The target is a DUF3168 domain-containing protein.

Target sequence: MTLQRLKDLLLTITPSVFHYEPPDGQTGSYLVWAEDGESDAVHADGEKVECAITGTIDYFTTTENDPVVKQIETALDSYDGLAWYMNSIQNEKDTGYIHYEWIFEIDGAEEGEDDG

Starting binder: SIEDLVEELANATSDREKRKIFFSIMRQLFEAIQSGSKSKREIKSIRRQMANLFATSPMPESNVRIFKDFVAKNQ

Here is the predicted structure of the unmutated complex.
Amino acid sequence: MTLQRLKDLLLTITPSVFHYEPPDGQTGSYLVWAEDGESDAVHADGEKVECAITGTIDYFTTTENDPVVKQIETALDSYDGLAWYMNSIQNEKDTGYIHYEWIFEIDGAEEGEDDG
Amino acid sequence: SIEDLVEELANATSDREKRKIFFSIMRQLFEAIQSGSKSKREIKSIRRQMANLFATSPMPESNVRIFKDFVAKNQ
Repeated sequence: MTLQRLKDLLLTITPSVFHYEPPDGQTGSYLVWAEDGESDAVHADGEKVECAITGTIDYFTTTENDPVVKQIETALDSYDGLAWYMNSIQNEKDTGYIHYEWIFEIDGAEEGEDDG
Repeated sequence: SIEDLVEELANATSDREKRKIFFSIMRQLFEAIQSGSKSKREIKSIRRQMANLFATSPMPESNVRIFKDFVAKNQ
């Protein structure tokens, strides 16, 4: 399971990993991940030409220069078949969090489309 | 360099390879923007090179969508 592997990988960094949204009252640093709804690229014939799942990983922290940010990137680099880039870094004034966002893409449904 | 990666993208033949090279370009673009290691003019030149490539070569749908979003956000 490509997304389960991503979730498990993030859990090696922190136990505070949530799908789509954190629970109410979440404190401390936490990770949120979500897939985009367009991972379904199947057209006629059962052959997929766009067999990738894209999504976002969001890290929220009140720690300036938090070393966990690099740990996340190192972990993502260990996932063969996952590509990523950092899309934004923002200070959220209303919460006091520093918000890092990565975009990812996983070859999650490639059924023989690779030339190898 | 980013310019070398753009050439690699132009020469890529599989969708998997095209997606991987494209994300490497995007990673380096964000890093260059954040660090100021490339001028606004240099970033604009790279963006134009990519736009030309996307107009003249088949690209995975995800690459096209992500690039259009990037252009819209980073005028």

The structures here are computed rather than measured, so every effect on binding is a prediction.

The first trial, F30Q, changes a phenylalanine in the binder's second helix that lies along the target's strand from Met86 to Ile89. The mutant ranks about level with the starting design, which remains the incumbent. Gln30 leaves that stretch for the target's Tyr85, a new contact that may offset the lost ones.

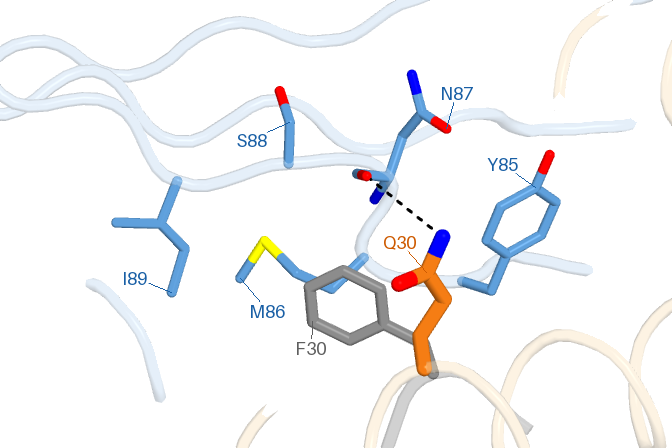
F30Q near target residues Tyr85 to Ile89, with the old side chain in gray, the new one in orange and the target's residues in blue. These views use one predicted model apiece and draw its polar contacts as dashes; the text counts only contacts that most of the models share.

On the same helix, M26G removes a side chain that rests against the target's Tyr85. Binding is predicted to weaken, and the mutation is dropped. The model cannot place this binder reliably. Glycine probably costs both the hydrophobic contact and some helix stability.

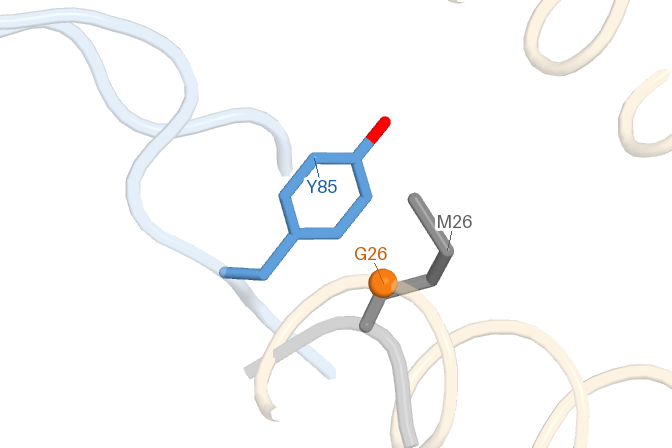
M26G beside the target's Tyr85.

R19W replaces a second-helix arginine that touches the target's Ala52 and forms salt bridges with Glu105 and Asp107. The ranking hardly moves, so the incumbent stays. Tryptophan reaches the same residues and hydrogen-bonds to Glu105, suggesting that a positive charge is optional here.

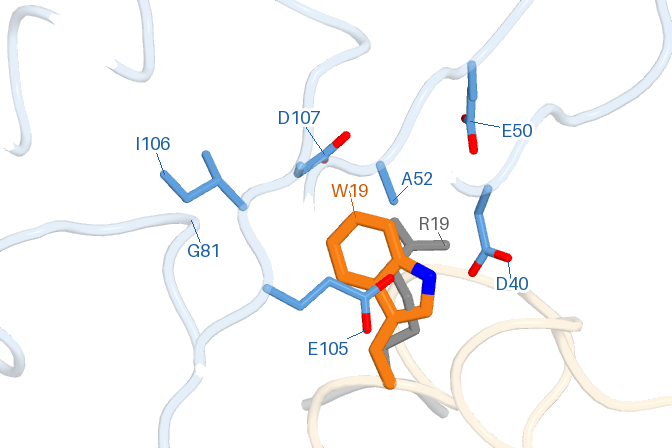
R19W with target residues including Ala52, Glu105 and Asp107.

F23V alters the second helix where a phenylalanine spans the target's Ala83 to Tyr85 and Ile103 to Glu105. This design ranks far worse and is discarded. No dependable binding arrangement emerges, likely because valine is too small to cover both strands.

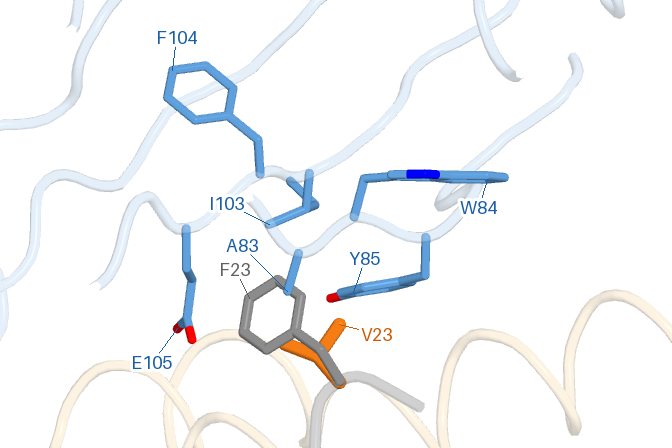
F23V amid the target's Ala83 to Tyr85 and Ile103 to Glu105.

F30I puts isoleucine in place of the binder's ring along target residues Met86 to Ile89. It is predicted to bind worse, and Phe30 stays. The binder's placement becomes uncertain. Since glutamine was tolerated, shape may matter more here than hydrophobicity.

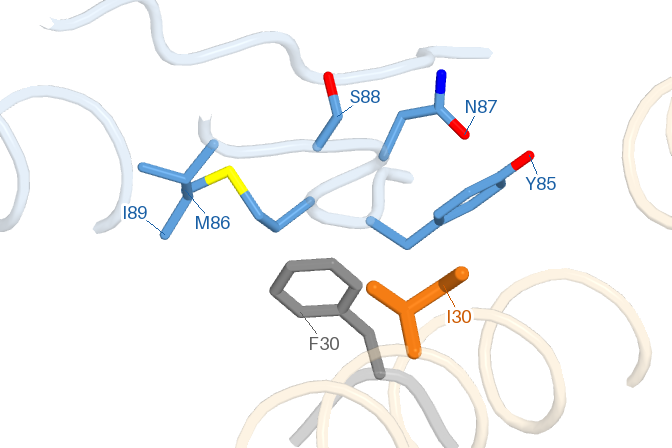
F30I near the target's Tyr85 to Ile89.

P60R changes a binder loop proline that only grazes the target's Glu50. The result ranks far better and becomes the incumbent. Arg60 forms salt bridges with the target's Glu50, Glu105 and Asp107, so a long, positive side chain appears to suit this acidic patch. The binder also shifts, and its Arg19 gains hydrogen bonds to the backbone of target residues Gly81 and Glu105, which may contribute.

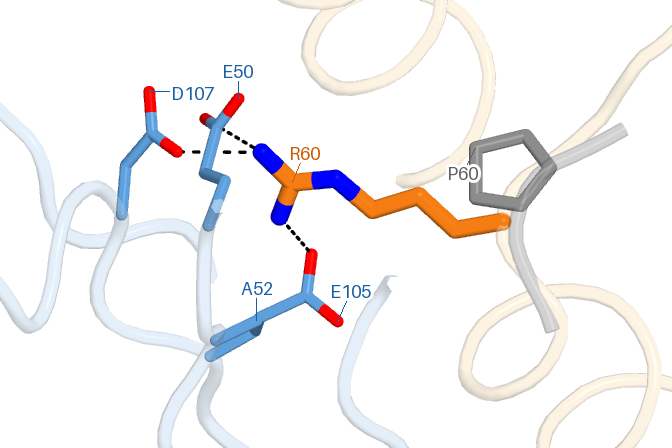
P60R with the target's Glu50, Ala52, Glu105 and Asp107.

With Arg60 in place, F30N swaps the phenylalanine on the target's Met86 to Ile89 stretch for a short amide. Predicted binding weakens, and the incumbent holds. Asn30 touches only the target's Tyr85, while the binder's Ile66 and Phe70 lose their contacts with target residues Ile103 and Tyr85, respectively. Those wider losses may explain why asparagine fares worse than glutamine did.

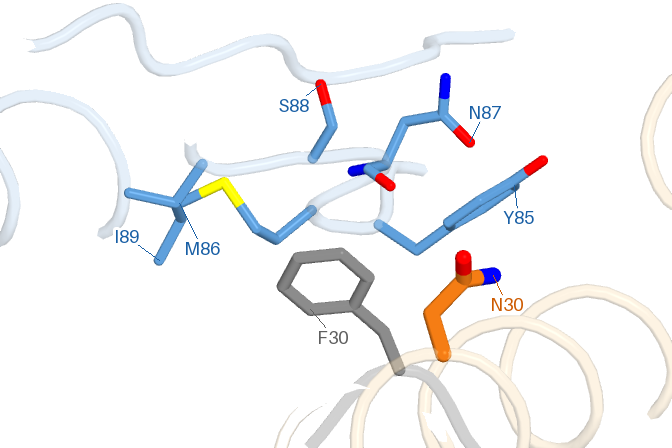
F30N alongside the target's Tyr85 to Ile89.

In the binder's fourth helix, F70M replaces a ring that leans on the target's Tyr85. The two designs rank about equally, and Phe70 is retained. Methionine keeps the contact, so a sizable nonpolar side chain seems sufficient.

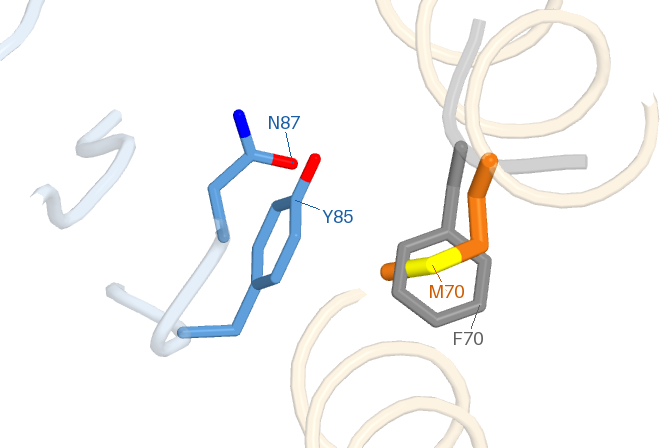
F70M near the target's Tyr85 and Asn87.

F30Y adds a hydroxyl to the binder's ring over target residues Met86 to Ile89. It is predicted to bind far worse and is set aside. Tyrosine still meets Met86 and Asn87 but loses Ser88 and Ile89. The hydroxyl may fit poorly, though the contacts alone do not explain so large a drop.

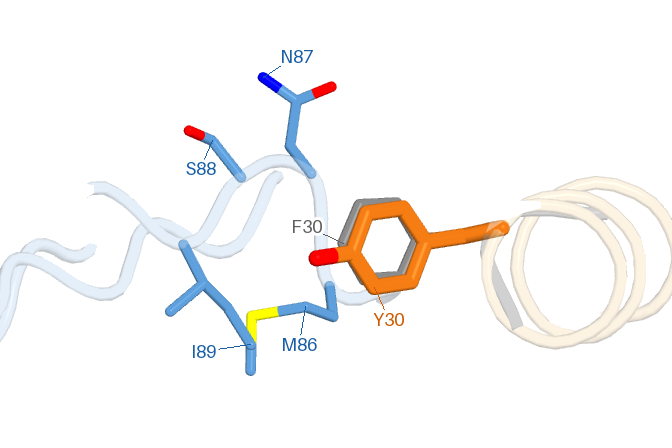
F30Y with the target's Met86 to Ile89.

F70S puts a small polar residue where the binder's phenylalanine meets the target's Tyr85. The design ranks worse, leaving the incumbent unchanged. Serine only brushes Tyr85 and Asn87, and the binder's Lys73 loses its hydrogen bond to the Asn87 backbone. Unlike methionine, serine probably lacks the bulk to support this part of the interface.

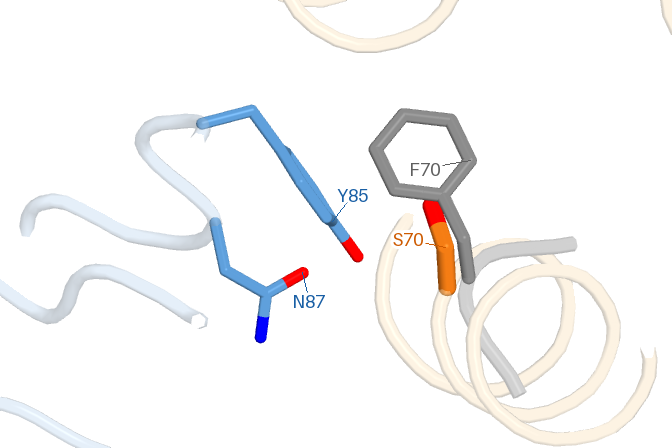
F70S beside the target's Tyr85 and Asn87.

D15L removes a negative charge on the binder's second helix, close to the target's similarly charged Glu50. Predicted binding is essentially unchanged, and the mutation is not kept. Leucine finds no lasting partner on the target, and any repulsion it relieves was apparently minor.

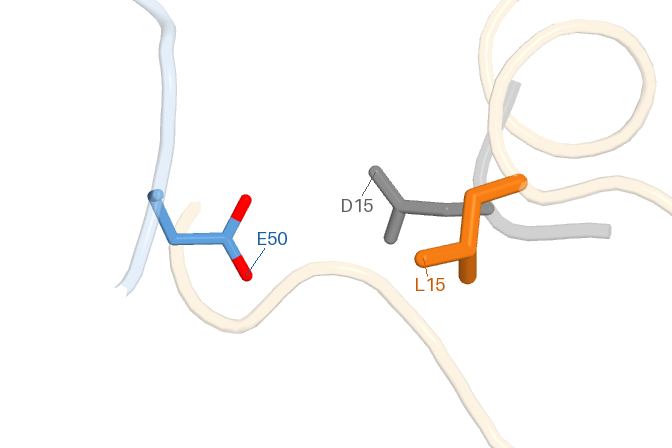
D15L near the target's Glu50.

K73I replaces the fourth-helix lysine that hydrogen-bonds to the backbone of the target's Asn87. This mutation is predicted to weaken binding, so Lys73 stays. Isoleucine makes only a glancing contact with Asn87, and its side chain cannot donate a hydrogen bond, which likely accounts for the loss.

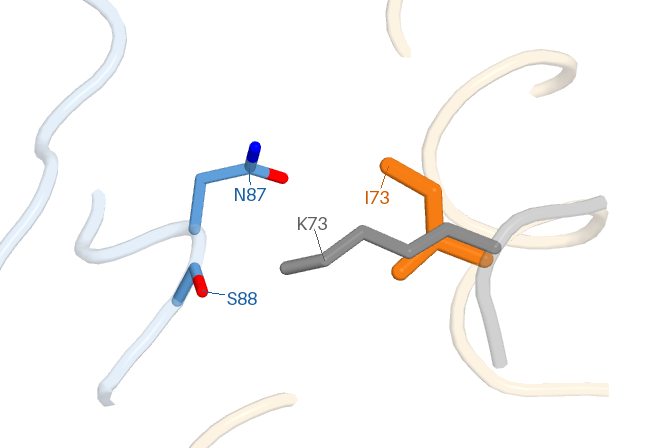
K73I with the target's Asn87 and Ser88.

M26Y introduces an aromatic ring where the binder's methionine contacts the target's Tyr85. It ranks far worse than the incumbent and is dropped. The model finds no trustworthy placement for the binder. Together with the glycine result, this suggests a space that needs filling but cannot take a bulky, rigid ring.

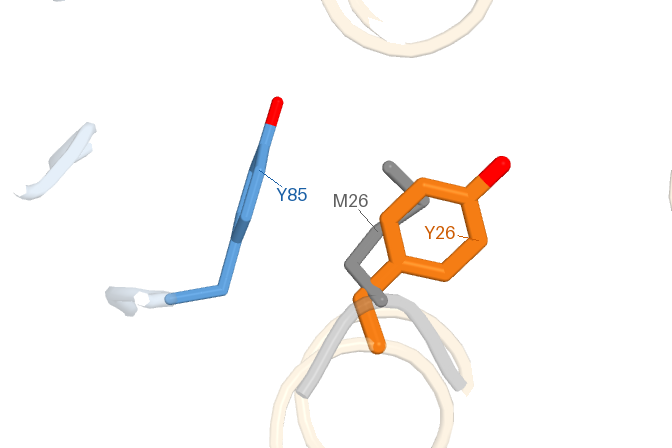
M26Y next to the target's Tyr85.

R60K exchanges one positive residue for another in the binder loop that pairs with the target's Glu50, Glu105 and Asp107. The ranking is about the same, and arginine stays. Lysine only skims Glu50, Ala52 and Glu105, without the salt bridges. A positive charge near the patch may therefore matter more than exact pairing, although the earlier gain could also reflect the removal of proline.

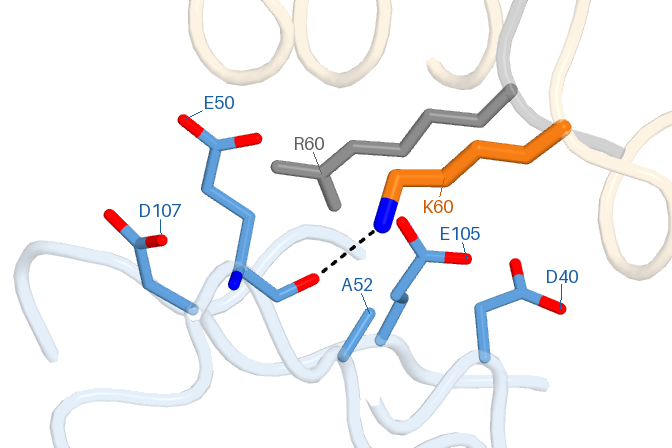
R60K with target residues including Glu50, Glu105 and Asp107.

F23I replaces the binder's ring that now covers the target's Ala83, Trp84, Tyr85 and Glu105. Binding is predicted to be far weaker, and the incumbent stands. Ile23 reaches only Tyr85, while the binder's Phe70 and Lys73 lose their holds on target residues Tyr85 and Asn87. As with valine, a branched aliphatic side chain seems unable to stand in for the broad ring.

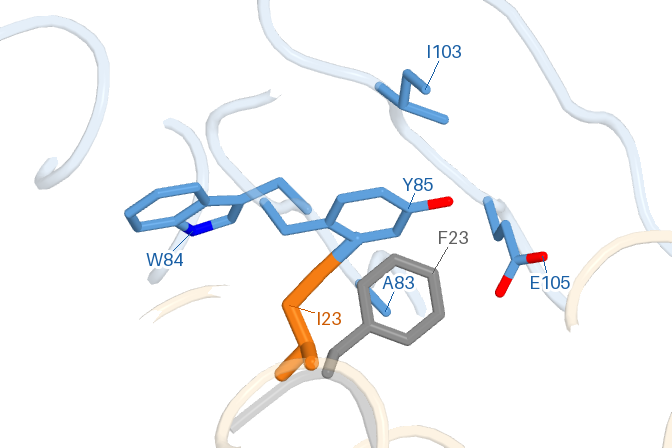
F23I among the target's Ala83 to Tyr85, Ile103 and Glu105.

R19M changes the binder arginine that touches the target's Asp107, forms a salt bridge with Glu105 and hydrogen-bonds to the backbone of Gly81 and Glu105. The mutant ranks far better and takes over as the incumbent. Met19 nestles against the target's Ala83, Glu105 and Asp107. Nearby, the binder's Arg16 gains contact with Asp107, and its Lys20 hydrogen-bonds to the backbone of target residues Asp80 and Leu82. With Arg60 already serving the acidic patch, a slim, neutral side chain may let these neighbors settle in. Tryptophan brought no such gain, but it is bulkier and was tried without Arg60.

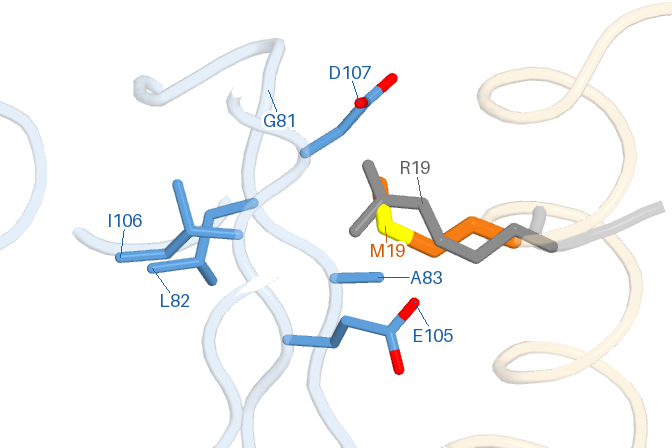
R19M with target residues including Ala83, Glu105 and Asp107.

The best design overall carries P60R and R19M. It ranks far better than the start, and its interface is modelled with confidence.

Final binder: SIEDLVEELANATSDREKMKIFFSIMRQLFEAIQSGSKSKREIKSIRRQMANLFATSPMRESNVRIFKDFVAKNQ

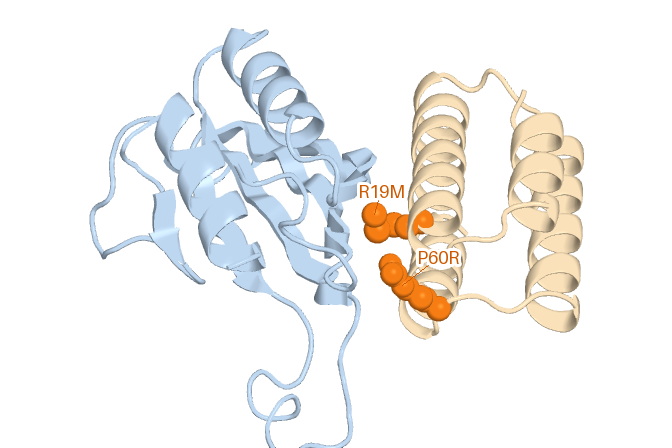
The whole final complex, with the target in pale blue, the binder in pale orange and the side chains that differ from the start as orange spheres.

For this target, the predictions favor a nonpolar core built around its Tyr85 and the adjoining strand residues. The binder needs the broad ring of Phe23, a flexible methionine at 26 and a sizable hydrophobic residue at 70, either phenylalanine or methionine. Phenylalanine suits position 30, where only glutamine matched it among the substitutes tried.

Around that core, the models favor a positive residue at binder position 60, arginine or lysine, facing the target's Glu105 and Asp107, with neutral methionine nearby at 19. Lys73 is worth keeping for its backbone hydrogen bond. The binder's Arg16, Lys20 and Arg27 also make polar contacts, but none was tested by mutation.

The predictions argue against valine or isoleucine at 23, glycine or tyrosine at 26, isoleucine, asparagine or tyrosine at 30, serine at 70 and isoleucine at 73.